Side-chain swaps in a minibinder against LexA

This site on LexA, the SOS-response repressor from Roseobacteraceae, poses a problem of mixed chemistry. Its loops and strands set prolines, alanines, valines and a phenylalanine beside charged side chains, so a binder has to cover nonpolar surface while accommodating charges that are costly to strip of water.

Target sequence: MDVDWFKKQQKIKDVTADKIAAEMGRARSAVSRIYSGEQKMSLDWARAFARALDLSLDEVLSHAGVLGEQDAKTVTPSLSDGDASPYKVHGDASNHRQLQIIEAMGGGRSGVEIWQVREPSLAFMGYMPGDAIAVDAHQSELTKAGDVVLAQIYEHSGGRARTILRRHEPPVLVAASPNPDDARTYVVDHNNVVIRGKVIASWRLQ

Starting design, a helical minibinder of 82 residues: SRYEEELRRKAEKMFYEVMKAYLGLYGDLSEEELRRLMREFLEILRRKGIPPYRRAAFDALMEFLREIARRLREEARRRAGQ

Backbone model:
């Protein structure tokens, strides 16, 4: 983590550690622990820094040293093409109804993110491309048989992480897809195949 | 219909891949043994009237595979106890 760069951004933007910690509902000491390395820069913390300092998340992650050197040299890691992608809210009137549903489904709770289904990996379980799903990262280690999860696959060295949508059947992640090419079963190993969150809700708008 | 036949075939291929990956964790099964288990499972679905491309078929598959895995684990214990 390039702490000097972050402190420079604080000075340039006139943003205190208190203001950064407030984005997470925490005391300034949490930011001090991140700067000292006593606490890891989580994705939630990276978002808090980005909001408070008016920086892009990519800039924050780059200076936090979250990514390996080979990732930094080849391609800026992005949300990969995969079975789902983060839901993007477009600024038009049709989004009002979607935003109300997101709030009702827990989208305002800590650790809950909204994603959109992109591939038919769980079509036989009723998850269709275009569906919205609420994903709770705080439940990633609490999933059990039958739960639907988002996971990330880290292909051997130099590969980008790929996001998959699967049914958890410990110790495996299984698909339910009409497309056999997108239907590979994975073994959860907490290294190359990592559960990132539990799907806690899904919905479809006309 | 041709559409339903195609969905059936895709679901059955999916069942085989799940079965192979799951049971492979608990024992060394030949392709012949896996195909026999697949035929047995598909017959269960047929008798219950469950189309393979339904959620209920996937639930039934996992129940079936858990039972087979239980038997494989018991067999492995017996061999280790010799």
């Amino acid at each position: 983590m390039d702490v000097d760069w972050f402190k420079k951004q604080q000075k340039i933007k006139d943003v205190t550690a208190d203001k950064i910690a407030a984005e997470m509902g925490r005391a300034r000491s949490a930011v001090s622990r991140i700067y000292s390395g006593e606490q890891k820069m989580s994705l939630d913390w990276a978002r808090a820094f980005a909001r408070a300092l008016d920086l892009s998340l990519d800039e924050v992650l780059s200076h936090a040293g979250v990514l390996g050197e080979q990732d930094a040299k080849t391609v800026t890691p992005s949300l990969s093409d995969g079975d789902a992608s983060p839901y993007k809210v477009h600024g038009d009137a049709s989004n009002h109804r979607q935003l109300q549903i997101i709030e009702a489904m827990g989208g305002g709770r800590s650790g809950v993110e909204i994603w959109q289904v992109r591939e038919p990996s769980l079509a036989f379980m009723g998850y269709m491309p275009g569906d919205a799903i609420a994903v709770d990262a705080h439940q990633s280690e609490l999933t059990k048989a039958g739960d639907v999860v988002l996971a990330q696959i880290y292909e051997h060295s130099g590969g980008r992480a790929r996001t998959i949508l699967r049914r958890h059947e410990p110790p495996v992640l299984v698909a339910a897809s009409p497309n056999p090419d997108d239907a590979r079963t994975y073994v959860v190993d907490h290294n190359n195949v990592v559960i990132r969150g539990k799907v806690i809700a899904s919905w479809r708008l006309q | 219909s041709r559409y339903e036949e195609e969905l059936r075939r895709k679901a059955e291929k999916m069942f085989y891949e799940v079965m192979k990956a799951y049971l492979g964790l608990y024992g060394d099964l030949s392709e012949e043994e896996l195909r026999r288990l697949m035929r047995e499972f598909l017959e269960i679905l047929r008798r219950k009237g469950i189309p393979p491309y339904r959620r209920a078929a996937f639930d039934a598959l996992m129940e079936f595979l858990r039972e087979i895995a239980r038997r494989l684990r018991e067999e492995a214990r017996r061999r280790a106890g010799q």

The binder meets the site mainly through its first and third helices, and each round makes swaps in the working design, the best binder so far. All structures and binding effects are model predictions, and experiments might show otherwise.

Round 1 is Phe58Trp, in the binder's third helix, where phenylalanine rests against target Ala176. The predicted binding verdict: worsened. The variant has no reliable pose, so it is only an inference that the larger indole fits poorly among its present neighbours. Phe58 stays.

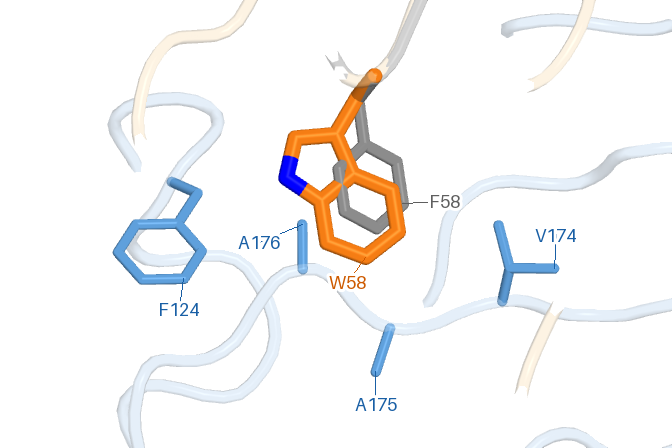
Phe58Trp laid onto the earlier pose, with the old side chain gray, the new one orange and target Phe124, Val174, Ala175 and Ala176 blue. Here and below, any dashes link polar atoms that lie close in one sampled model; only those that persist from model to model count as bonds in the text.

Round 2 is Tyr22Phe, in the first helix, where tyrosine lies against target Val172. The binder's modelled hold is looser, and its placement is uncertain. Only the hydroxyl is removed, which suggests that it matters, although the starting contacts show no hydrogen bond to explain why.

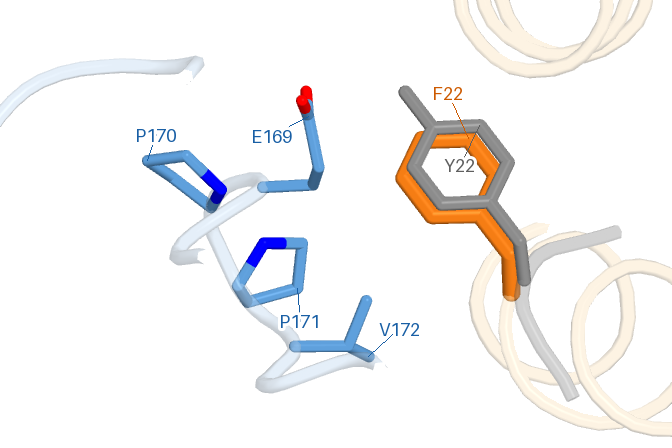
Tyr22Phe beside target Glu169, Pro170, Pro171 and Val172.

Round 3, Tyr26Gln, replaces a first-helix ring that only grazes target Pro171. The computed consequence is weakened binding. No dependable pose emerges, and so faint an original contact does not explain the loss.

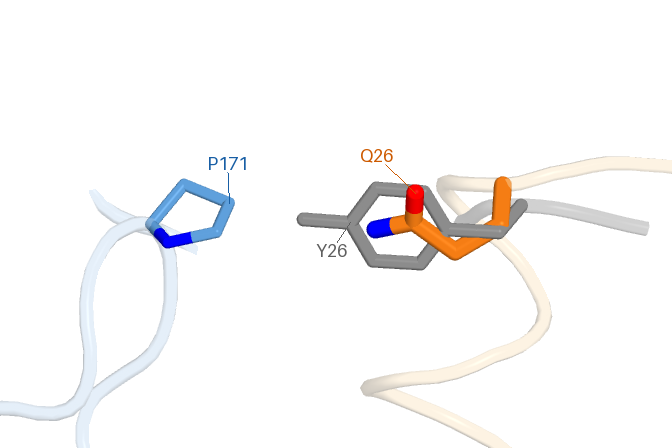
Tyr26Gln beside target Pro171.

Round 4 is Met62Glu, in the third helix, where methionine leans on target Glu169. Carrying it, the binder forms a predicted interaction far weaker than that of the working design. The new contacts are uncertain, but repulsion between neighbouring carboxylates is a likely cause.

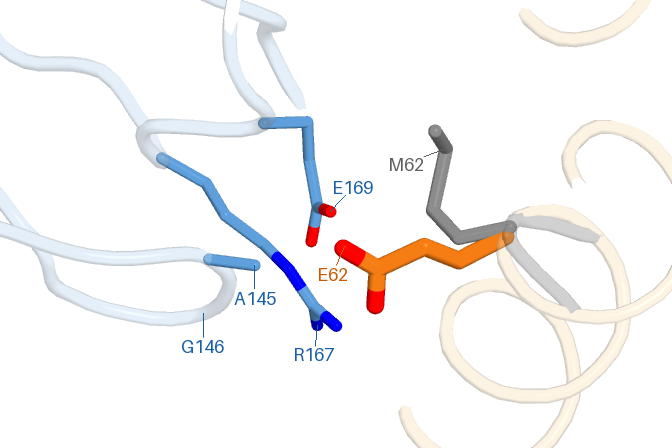
Met62Glu laid onto the earlier pose, with target Ala145, Gly146, Arg167 and Glu169.

Round 5, Arg66Gly, replaces a third-helix arginine that forms a salt bridge with target Glu169. As modelled, the variant underperforms the working design and cannot be placed with confidence. Glycine offers no charge to pair, and its flexibility may also destabilize the helix.

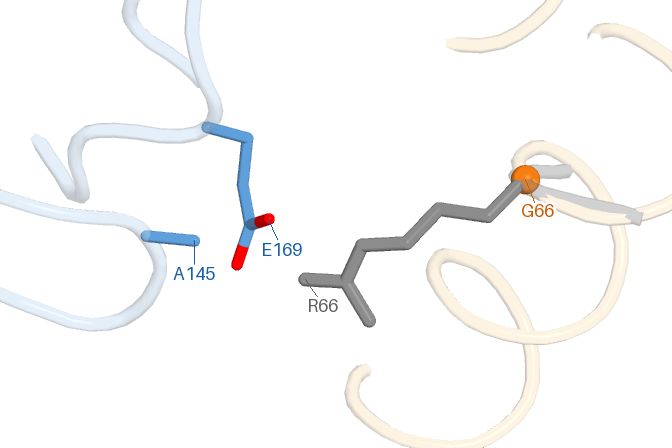
Arg66Gly near target Ala145 and Glu169.

Round 6 puts Arg66His at the same salt bridge to target Glu169. The verdict is that predicted binding worsens, again without a trustworthy pose. Histidine is shorter than arginine and mostly uncharged at neutral pH, so it probably cannot sustain the pairing.

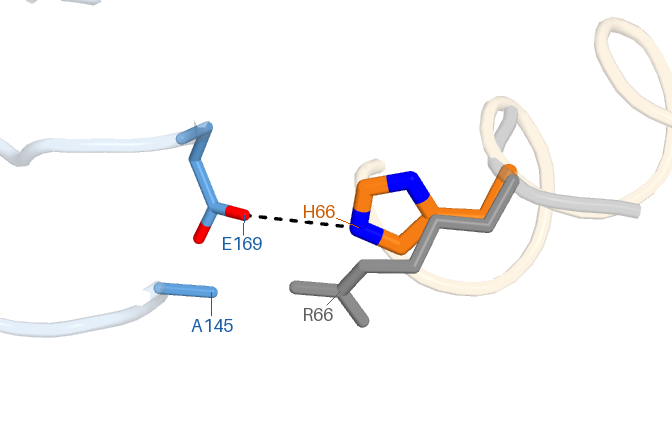
Arg66His near target Ala145 and Glu169.

Round 7 is Lys10Tyr, where the first-helix lysine lies along target Pro178. The expected effect is a looser hold on the target. The geometry is unresolved; perhaps a rigid ring follows this loop less easily than a flexible chain. The starting sequence is still the working design.

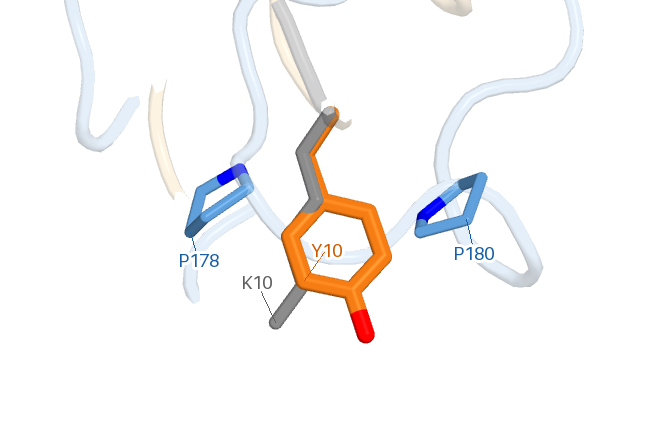
Lys10Tyr laid onto the earlier pose, with target Pro178 and Pro180.

Round 8, Met62Phe, returns to the methionine against target Glu169. The predicted consequence is strengthened binding. Phenylalanine keeps that contact and also reaches target Val174, so its broad, uncharged face plausibly covers more of the strand surface. Phe62 enters the working design.

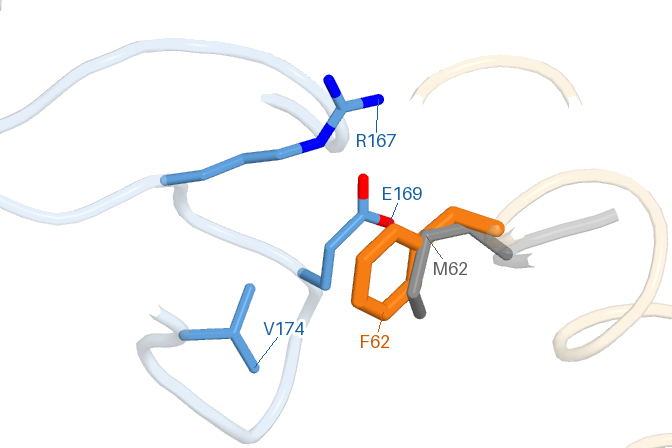
Met62Phe with target Arg167, Glu169 and Val174.

Round 9 is Leu25Phe, where the first-helix leucine meets target Pro171. With this swap, the computed interaction is weaker than that of the working design. The ring meets the same proline and finds no new partner, so the contacts leave the decline unexplained. Leu25 stays.

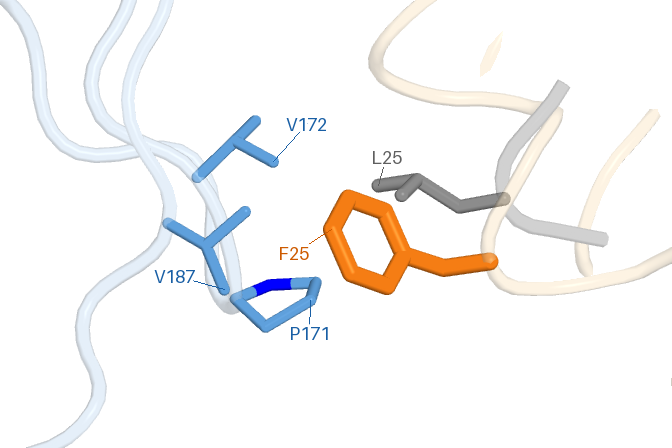
Leu25Phe with target Pro171, Val172 and Val187.

Round 10 is Tyr22Lys+Tyr26Trp. Binder Tyr22 sits against target Val172, while Tyr26 brushes target Pro170 and Pro171. In the prediction, the variant underperforms the working design by a wide margin and has no settled pose. A charge beside the valine or extra bulk beside the prolines could be responsible, but the effects cannot be separated.

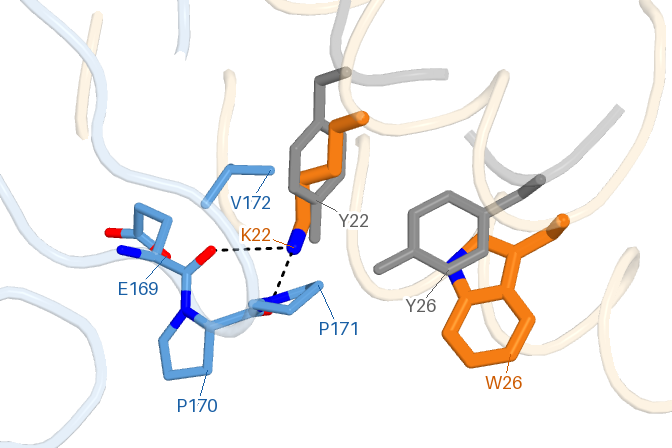
Tyr22Lys+Tyr26Trp with target Glu169, Pro170, Pro171 and Val172.

Round 11 is Arg55Met, in the third helix. The arginine touches target Met125, and its backbone hydrogen-bonds to that of target Phe124. The modelled binding verdict: worsened. Methionine still touches Met125, but the hydrogen bond disappears, as does the contact between binder Met14 and target Ala183. Since methionine has the same backbone groups, this suggests a shift in how the binder sits. Arg55 stays, even though it starts out near the like charge of target Arg167.

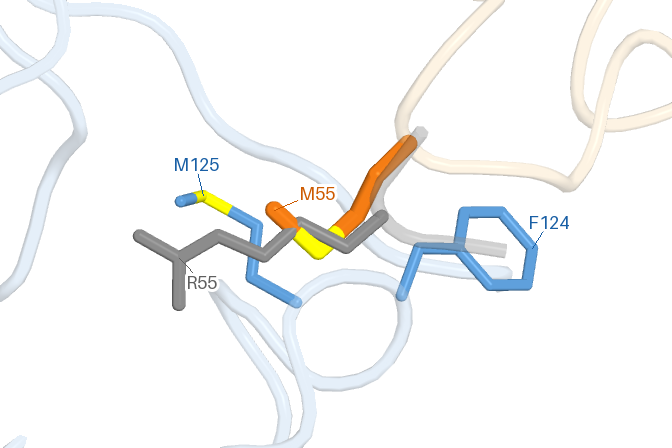
Arg55Met beside target Phe124 and Met125.

Round 12, Arg66Phe, revisits the arginine paired with target Glu169. The predicted hold becomes looser. The ring settles against target Ala145, and that small nonpolar contact apparently does not repay the lost salt bridge. Arg66 stays.

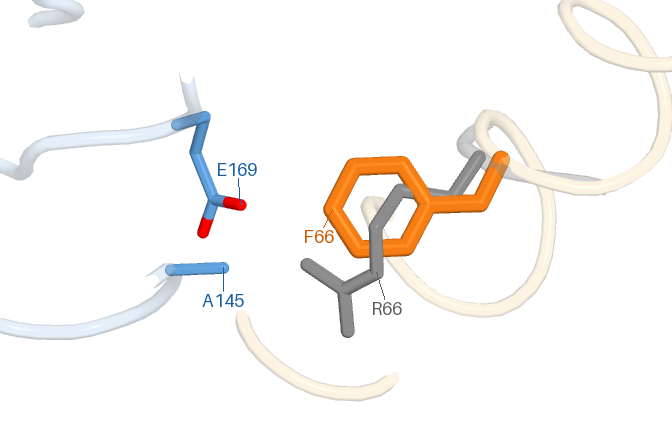
Arg66Phe near target Ala145 and Glu169.

Round 13 applies Phe58Trp to the current working design, whose Phe58 contacts target Phe124 and Ala176. As a consequence, computed binding strengthens. The indole keeps both partners and adds target Met125. The same swap loses in round 1, and the only sequence difference is Phe62 in place of Met62. That ring, one helical turn away, may seat the binder so that tryptophan has room. Trp58 is carried forward.

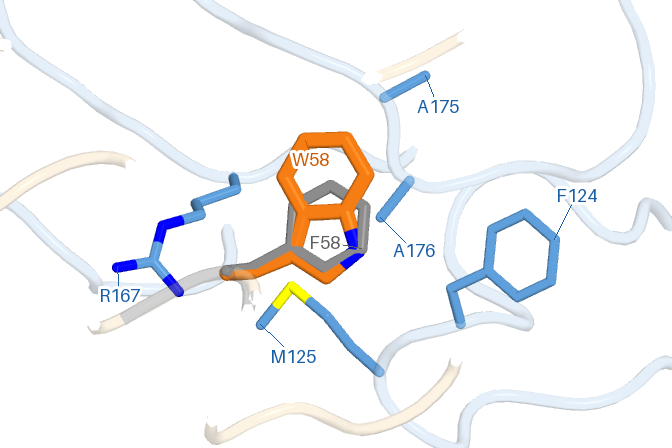
Phe58Trp with the old binder laid onto the new pose, showing target Phe124, Met125, Arg167, Ala175 and Ala176.

Round 14 is Glu17Leu+Val18Thr, in the first helix, where the glutamate touches target Ala183 and the valine touches target Val174. Carrying both, the binder forms a predicted interaction stronger than that of the working design. Leu17 spans target Pro180 and Ala183, Thr18 only skims Val174, and binder Trp58 loses its contact with target Met125. Replacing a charge with leucine against a nonpolar patch is a plausible source of the gain, but neither swap is tested alone. Both are kept.

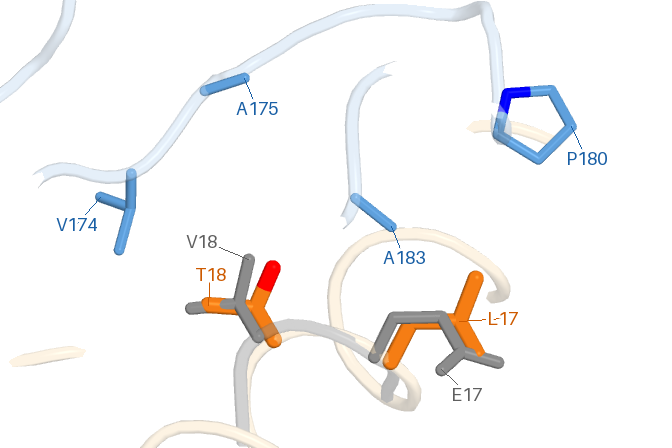
Glu17Leu+Val18Thr with target Val174, Ala175, Pro180 and Ala183.

Round 15, Phe62Asn, replaces the ring lying across target Glu169 and Val174. The variant is predicted to fall far short of the working design, and its pose is unreliable. A short polar amide probably cannot cover the same surface. Phe62 stays.

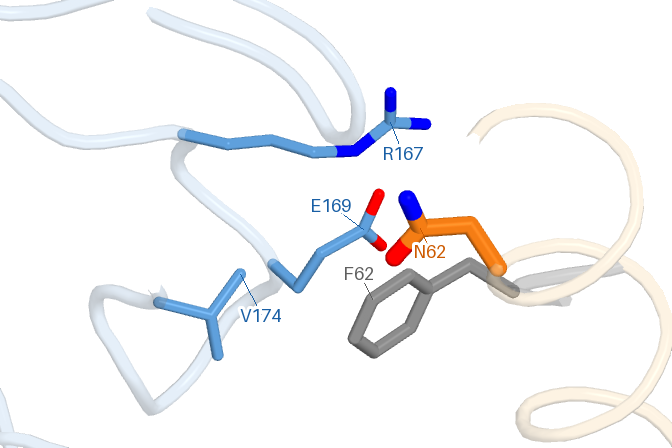
Phe62Asn laid onto the earlier pose, with target Arg167, Glu169 and Val174.

Round 16 is Thr18Ser+Phe62His. The threonine lightly touches target Val174, and the phenylalanine contacts both that valine and target Glu169. The predicted verdict is much worse binding, with no credible placement. Both replacements are smaller and more polar and may leave the valine poorly covered, though neither can be blamed alone. Neither is kept.

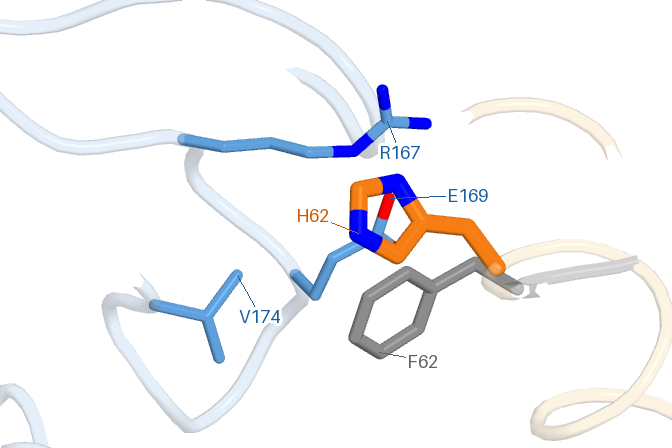
Phe62His laid onto the earlier pose, with target Arg167, Glu169 and Val174.

The best design overall carries Glu17Leu+Val18Thr+Phe58Trp+Met62Phe. It is predicted to bind far better than the start, and its interface is modelled with confidence.

Final sequence: SRYEEELRRKAEKMFYLTMKAYLGLYGDLSEEELRRLMREFLEILRRKGIPPYRRAAWDALFEFLREIARRLREEARRRAGQ

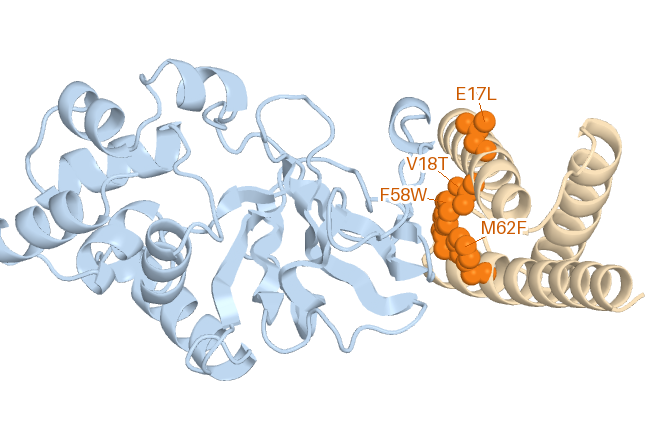
The whole final complex, with the target pale blue, the binder pale orange and the side chains that differ from the start as orange spheres.

On the binder's third helix, the predictions favor aromatic packing flanked by complementary charges. Position 62 does best with phenylalanine across target Glu169 and Val174. With that ring present, position 58 prefers tryptophan against target Phe124 and Ala176. Position 66 favors arginine, paired with target Glu169, over glycine, histidine or phenylalanine, and position 55 favors arginine over methionine. Binder Asp59 retains its salt bridge to target Arg167, though no swap tests it.

On the first helix, the predictions favor Leu17 against target Pro180 and Ala183, accompanied by Thr18, and they favor keeping Lys10, Tyr22, Leu25 and Tyr26 over the replacements tried. Untested contacts complete the interface: binder Ala11 and the loop residue Tyr53 meet target Phe124, while binder Lys13 and Met14 lie along the target stretch from Ala175 to Ala183.

The predictions argue against an acidic or small polar side chain at binder position 62, against giving up the salt bridge at 66, and against assuming that a larger ring always helps, since those tried at 10 and 25 lower modelled binding. They also show that a swap rejected in one background can be favored once a neighbour changes.